Student: What surface of the target does this binder cover?

Tutor: A patch of helices, strands and loops on an AlpA family phage regulatory protein from Colwelliaceae, mixing charged and hydrophobic side chains. The binder is a nanobody. All structures and binding effects here are computed, not measured.

Student: The target sequence is: MNTYQVKQQPRILRRPEVLELTGWSKSTLYNRIEAQHFIKPISLGLRSIGFVSSEVNAVLNAMIQEKSPEQIKQLVQELINQRTKAA

The starting nanobody is: ELQLVESGGGLVQAGGSLTVSCAASGRTSSIYFMGWSRQAPGKERELVAGINNLGGTYYADSVKGRFTISRDNAKNTLYLQMNSLKPEDTAMYYCAAELLVDGPPDDADAFDYWGQGTQVTVSG

The two are predicted to dock like this:
């Protein structure tokens, strides 16, 4: 019974995919990241970034649940903190 | 709201050295790539050097081994150390920043924010 829960592999969403998923402009995405109202991306290369799908989903679910801006900021901070444990 | 201010340009003799710097202020936490682009009169803009938020660097072939880009995150300052300068390095040097990077590493035009430039003139 050691496969009771299957670990999900990280999936990376690129910026156009996040914009399509949310309906946001590039400007809106940037402003939300700066305010910690959305998760910041990770680097994928010298000049390339992506978003971790599970982290995007966590923030979107918090928004669907109508969490306050402060609650979303705390979630974002916790998601970033968990990144140092996922490696 | 992100502001970039270059300094350190000037006149220098061929073979000499010069450091230009760029102070960034405002919303600096989301800068994923910064660089130095240069443009001489009648020439296309060239990305000279770039650095990402993890310290990875890009250098144009024309400056490899002579120029070094670095970033001091505590001071939000970008530096370009230019050694063994040639008359061909004469140009206006622009500091630039890209927030949500998605492009080729040598793209001189993709930056979201630009400074006003600092002139570097190499004589002799």
């Amino acid at each position: 019974m050691n496969t009771y829960q299957v670990k999900q592999q990280p999936r990376i969403l690129r910026r156009p995919e996040v914009l399509e998923l949310t309906g946001w402009s590039k400007s809106t995405l940037y402003n939300r990241i700066e305010a910690q109202h959305f998760i910041k991306p990770i680097s994928l290369g010298l000049r390339s970034i992506g978003f971790v799908s599970s982290e995007v989903n966590a923030v979107l679910n918090a928004m669907i649940q109508e969490k306050s801006p402060e609650q979303i900021k705390q979630l974002v901070q916790e998601l970033i903190n968990q990144r140092t444990k996922a490696a | 709201e992100l502001q970039l201010v270059e300094s350190g340009g000037g006149l220098v003799q061929a073979g000499g050295s010069l450091t230009v710097s760029c102070a960034a202020s405002g919303r600096t936490s989301s800068i994923y790539f910064m660089g130095w682009s240069r443009q001489a009169p009648g020439k296309e803009r060239e990305l000279v050097a770039g650095i990402n938020n993890l310290g990875g660097t890009y250098y144009a072939d024309s400056v490899k081994g002579r120029f070094t880009i670095s970033r001091d995150n505590a001071k939000n300052t970008l530096y370009l150390q230019m050694n063994s300068l040639k008359p061909e390095d004469t140009a206006m040097y622009y500091c630039a920043a890209e927030l949500l990077v998605d492009g080729p590493p040598d793209d001189a035009d993709a930056f979201d924010y630009w400074g006003q430039g600092t002139q570097v003139t190499v004589s002799g």

Numbering runs sequentially along each chain, without an antibody scheme. What happens with isoleucine in place of the binder's Ser30 and glycine in place of its Glu98?

Tutor: The pair is predicted to weaken binding. Ser30, in CDR1, lies against target Tyr30 and hydrogen-bonds to target Glu34. Glu98, in CDR3, forms a salt bridge with target Arg47. Neither replacement has a polar side chain, but the variant cannot be placed reliably, and this step does not separate the mutations.

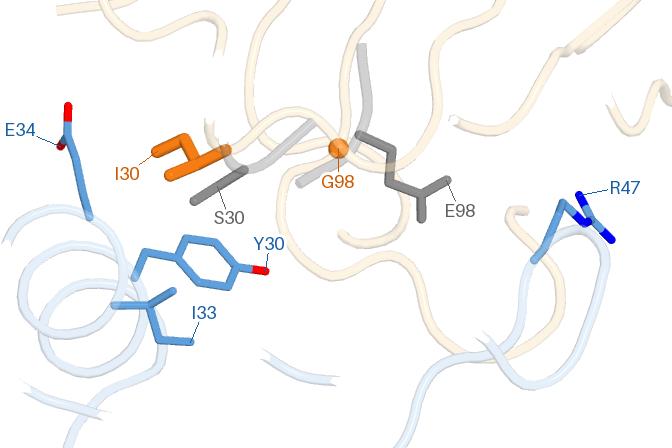
Isoleucine in place of Ser30 and glycine in place of Glu98, with old side chains gray, new ones orange, and target Tyr30, Ile33, Glu34 and Arg47 blue. These views use one predicted model apiece and draw its polar contacts as dashes; the discussion ignores those that don't recur across predictions.

Student: And tyrosine in place of Asn52?

Tutor: Predicted binding weakens. This CDR2 asparagine touches target Leu46 and hydrogen-bonds to its backbone. A bulky ring may not fit there, though the variant's position is too uncertain to tell.

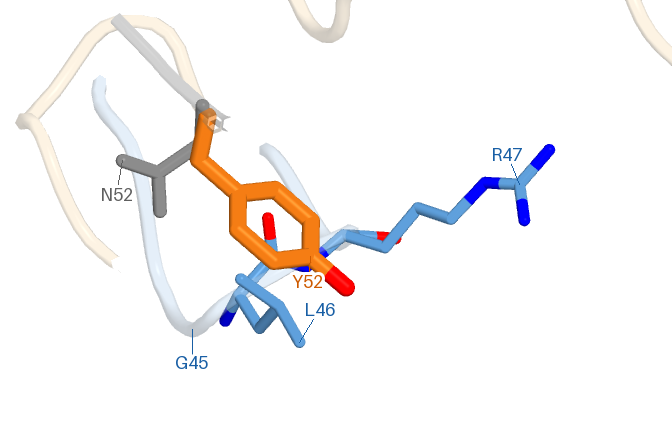
Tyrosine in place of Asn52, overlaid on the earlier pose beside target Gly45, Leu46 and Arg47.

Student: What about proline in place of Tyr32?

Tutor: Binding is predicted to stay about the same. This CDR1 position gives up its packing against target Pro41 and Ile49. New contacts elsewhere, including a backbone hydrogen bond between binder Gly103 and target Arg47, may compensate. The start remains the running best.

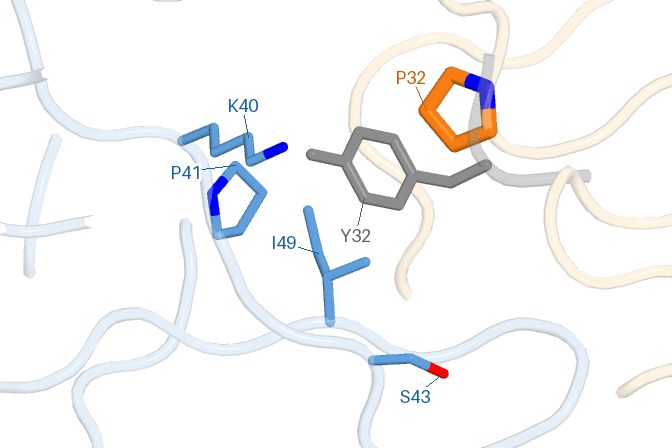
Proline in place of Tyr32, near target Pro41, Ser43 and Ile49.

Student: Methionine in place of Glu98, with valine in place of Leu99?

Tutor: Together they are predicted to weaken binding. Methionine cannot form the salt bridge to target Arg47, and valine has less reach than the leucine resting on target Tyr30. Either could matter, and no dependable model of the complex emerges.

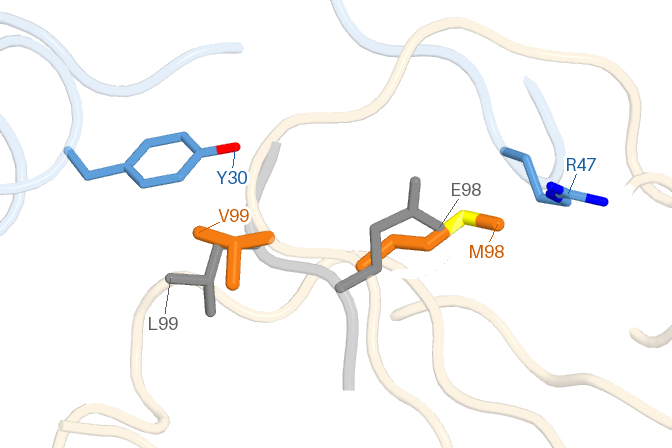
Methionine in place of Glu98 and valine in place of Leu99, with target Tyr30 and Arg47.

Student: How about tryptophan in place of Pro104 and proline in place of Tyr113?

Tutor: Weaker binding is predicted. In CDR3, Pro104's backbone hydrogen-bonds to target Arg47, while Tyr113 only grazes target Tyr30. The mutations might reshape the loop, but how this variant sits is unresolved.

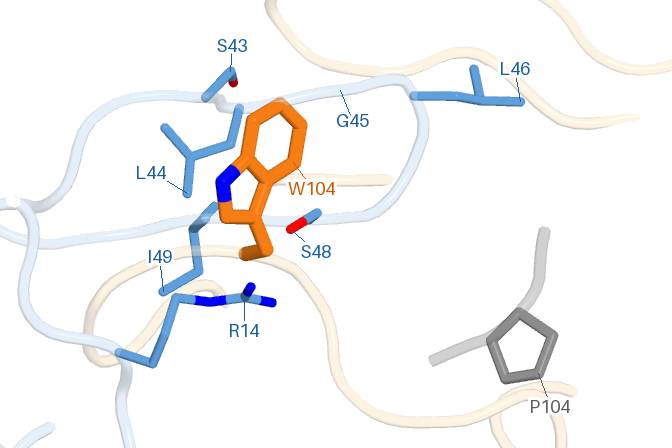
Tryptophan in place of Pro104, overlaid on the earlier pose near target Arg14, Leu44, Leu46 and Ser48.

Student: Aspartate in place of Val101?

Tutor: Predicted binding holds roughly level, so the mutation is not kept. The CDR3 valine nestles against target Arg47, Ser48 and Ile49, whereas aspartate forms salt bridges with target Arg15 and Lys26. It looks like an even trade of packing for charge pairing.

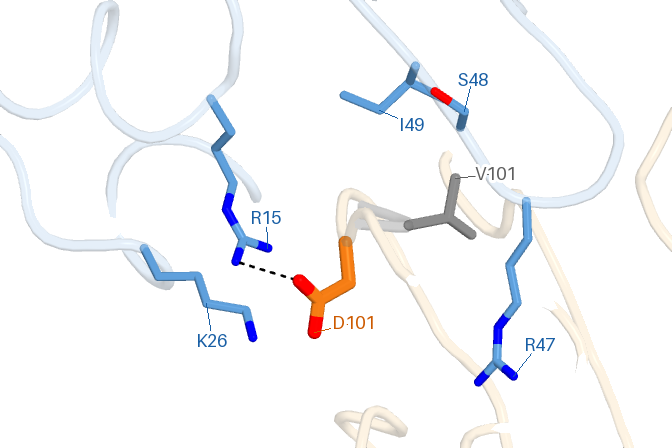
Aspartate in place of Val101, among target Arg15, Lys26, Arg47, Ser48 and Ile49.

Student: What does glutamine in place of Pro104 do?

Tutor: It leaves predicted binding about unchanged. Both residues bond to target Arg47 through their backbone, which probably explains why this swap is tolerated.

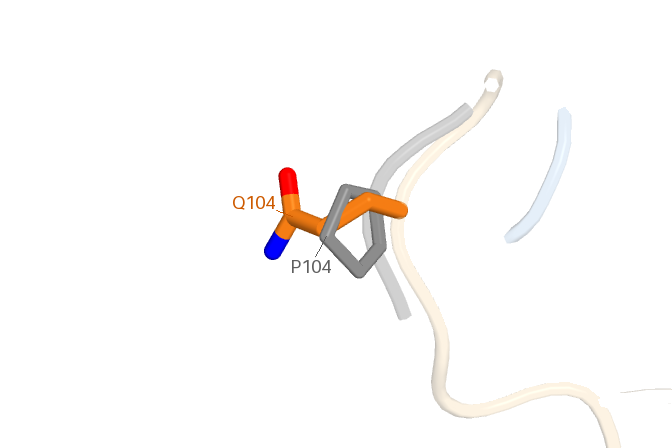
Glutamine in place of Pro104, with no target residue close enough to draw.

Student: And glycine in place of Glu98 alone?

Tutor: That is predicted to weaken binding. It removes the carboxylate that pairs with target Arg47, and the binder no longer docks convincingly. Every variant lacking Glu98 fares worse, suggesting that the salt bridge matters, although glycine may also loosen the loop.

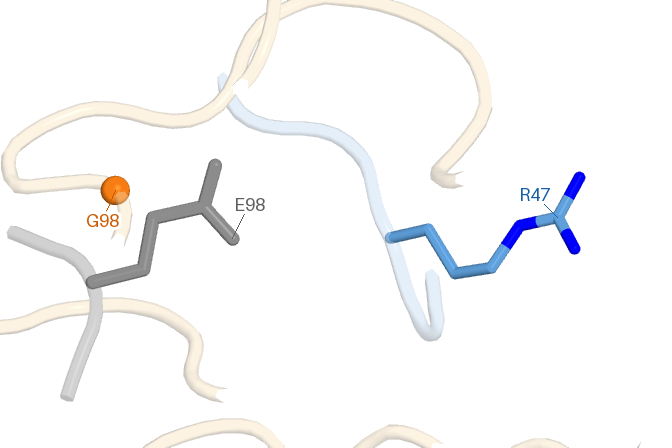
Glycine in place of Glu98, beside target Arg47.

Student: Tyrosine in place of Leu99?

Tutor: Little change in binding is predicted. The ring leans on target Tyr30 as leucine does, apparently gaining nothing from its size. The start is still the running best.

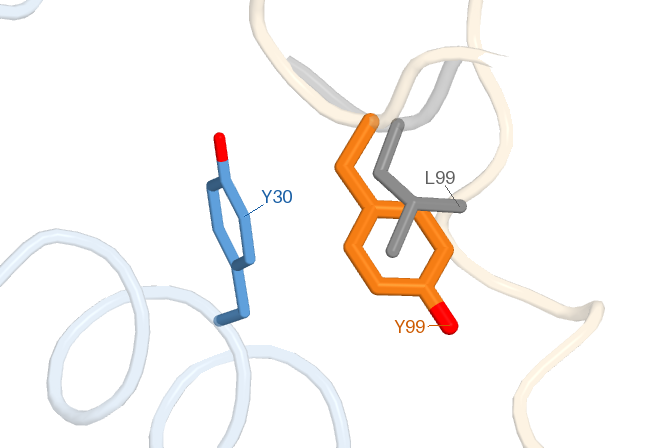
Tyrosine in place of Leu99, beside target Tyr30.

Student: What about tyrosine in place of Ser30?

Tutor: This mutation is predicted to strengthen binding and gives a new running best. Serine's hydrogen bonds to target Glu34 give way to packing against target Ile33, Glu34 and Lys40, so the ring plausibly helps by covering more surface. Binder Arg27 also gains a salt bridge to target Glu34, and binder Ser29 a backbone hydrogen bond to the target's Tyr30.

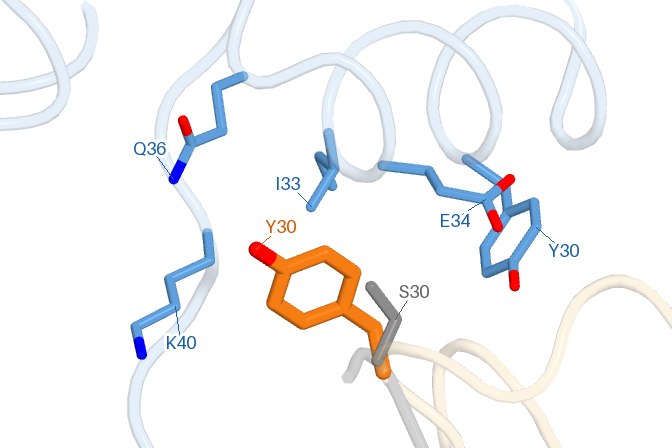
Tyrosine in place of Ser30, with target Tyr30, Ile33, Glu34 and Lys40.

Student: Aspartate in place of Pro105, with glycine in place of Ala110?

Tutor: Predicted binding strengthens, and both CDR3 mutations carry forward. Asp105 keeps the backbone hydrogen bond to target Arg47 and adds contact with target Leu46. Position 110 only brushes that arginine before and after. Extra packing or negative charge near it may help, but neither mutation can be credited alone.

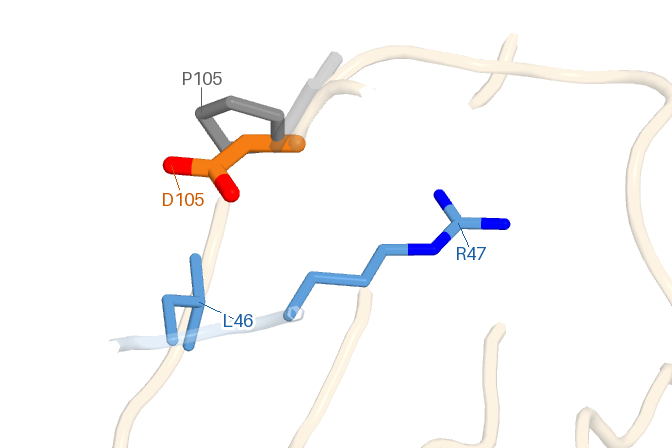
Aspartate in place of Pro105, beside target Leu46 and Arg47.

Student: And methionine in place of the binder's Tyr30?

Tutor: This step is predicted to weaken binding, so tyrosine stays. Methionine still meets target Ile33 and Glu34 but misses Lys40, and binder Asp105 loses its contacts too. A flexible chain may cover this patch less well than a ring.

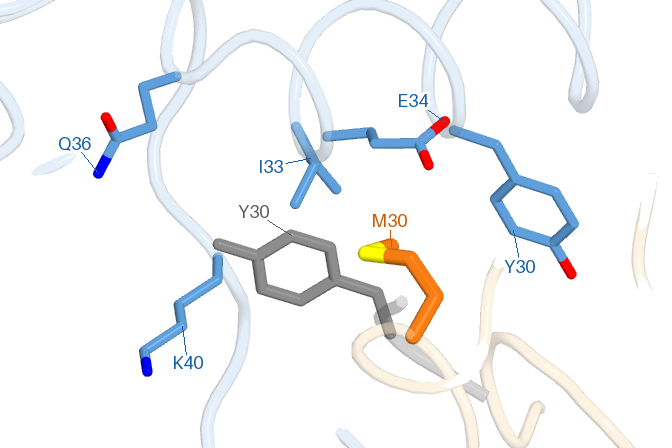
Methionine in place of binder Tyr30, with target Tyr30, Ile33, Glu34 and Lys40.

Student: Leucine in place of Asp112?

Tutor: It is predicted to weaken binding sharply, and no trustworthy arrangement of the complex remains. In the running best, this CDR3 aspartate only skims target Lys26, which hardly explains so large an effect. The two form a salt bridge in the starting design, so lost charge attraction is one possibility.

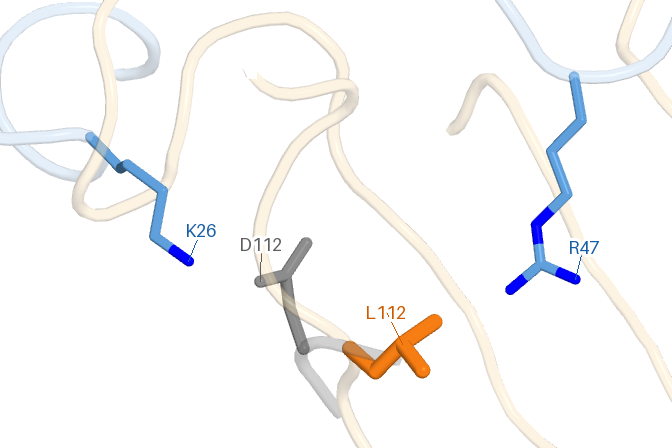
Leucine in place of Asp112, overlaid on the earlier pose near target Lys26 and Arg47.

Student: How does proline in place of Leu99 fare?

Tutor: Stronger binding is predicted, and proline joins the running best. It rests on target Tyr30 as leucine does, so that contact does not explain the gain; perhaps it stiffens CDR3 in a useful shape. CDR1 also swaps partners: binder Ser29 now hydrogen-bonds to target Glu34, while binder Arg27 loses its salt bridge there and bonds through its backbone to target Tyr30.

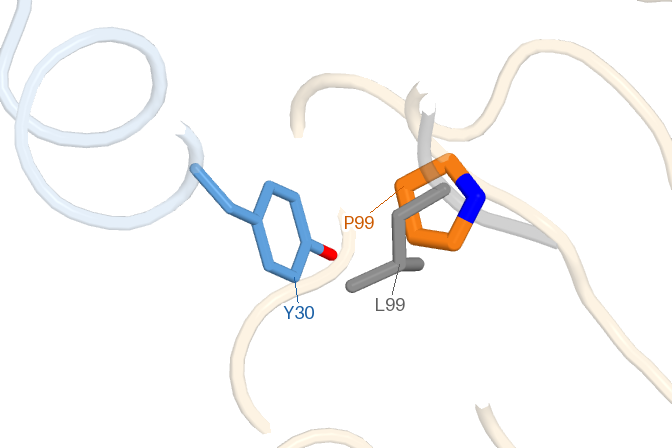
Proline in place of Leu99, beside target Tyr30.

Student: Arginine in place of Phe111?

Tutor: Predicted binding weakens greatly. The CDR3 phenylalanine lies against target Arg47, whereas arginine finds no lasting contact. Binder Asp105 and Asp107 also lose their backbone hydrogen bonds to Arg47. Replacing the ring with a like charge probably disrupts this whole cluster.

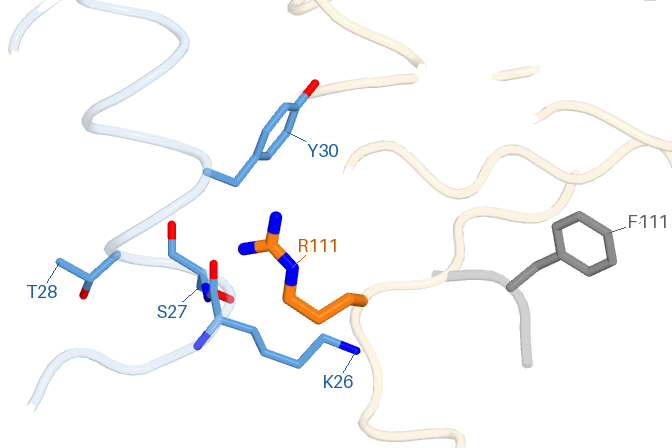
Arginine in place of Phe111, with the old binder overlaid on the new pose near target Lys26, Ser27, Thr28 and Tyr30.

Student: And glutamate in place of Tyr32?

Tutor: That is predicted to weaken binding by a wide margin. In the running best, Tyr32 packs against target Ser43, Arg47 and Ile49, and hydrogen-bonds to Ser43 and the backbone of Gly45. Glutamate keeps only the Ser43 bond and Ile49 contact. Since proline is tolerated here in the starting design, the cost may come from burying a charge, or from the ring mattering more in this later interface.

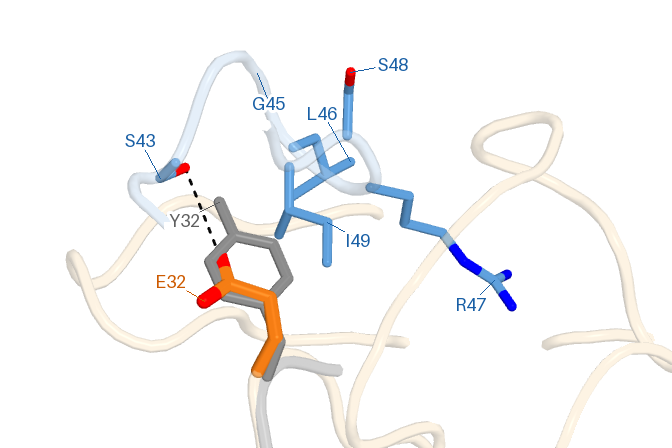
Glutamate in place of Tyr32, with target Ser43, Gly45, Arg47 and Ile49.

Student: Which design is best overall?

Tutor: The one carrying Tyr30, Pro99, Asp105 and Gly110, which is predicted to bind far more strongly than the start. Its sequence is: ELQLVESGGGLVQAGGSLTVSCAASGRTSYIYFMGWSRQAPGKERELVAGINNLGGTYYADSVKGRFTISRDNAKNTLYLQMNSLKPEDTAMYYCAAEPLVDGPDDDADGFDYWGQGTQVTVSG

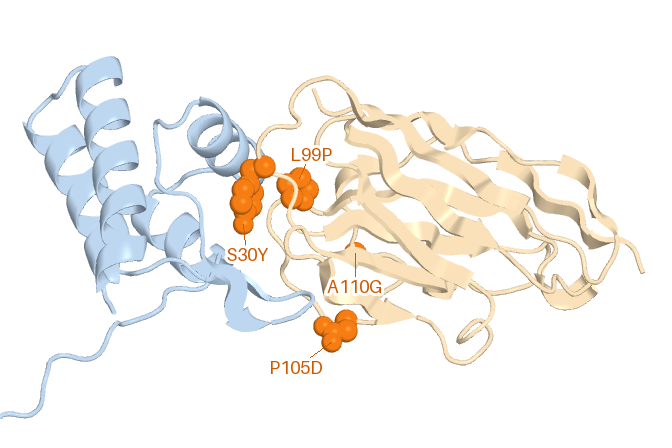
The whole final complex, with the target pale blue, the binder pale orange and side chains that differ from the start as orange spheres.

Student: So what does this target want from a binder?

Tutor: The predictions favor surrounding target Arg47 with an acid at binder position 98, aromatic rings at 32, 33 and 111, and backbone hydrogen bonds from 105 and 107. They favor tyrosine at binder position 30, against target Ile33 and Lys40, proline at 99, against target Tyr30, and Asp105 with Gly110 as a pair. Binder Leu100 covers the hydrophobic patch around target Leu29 and Ile49, binder Asn52 bonds to the backbone of target Leu46, and binder Asp102 and Asp112 pair with target Arg15 and Lys26.

Binder positions 101 and 104 tolerate some change. The predictions argue against removing the acids at 98 or 112, putting a bulky ring at 52, or replacing the rings at 32 and 111 with glutamate and arginine, respectively.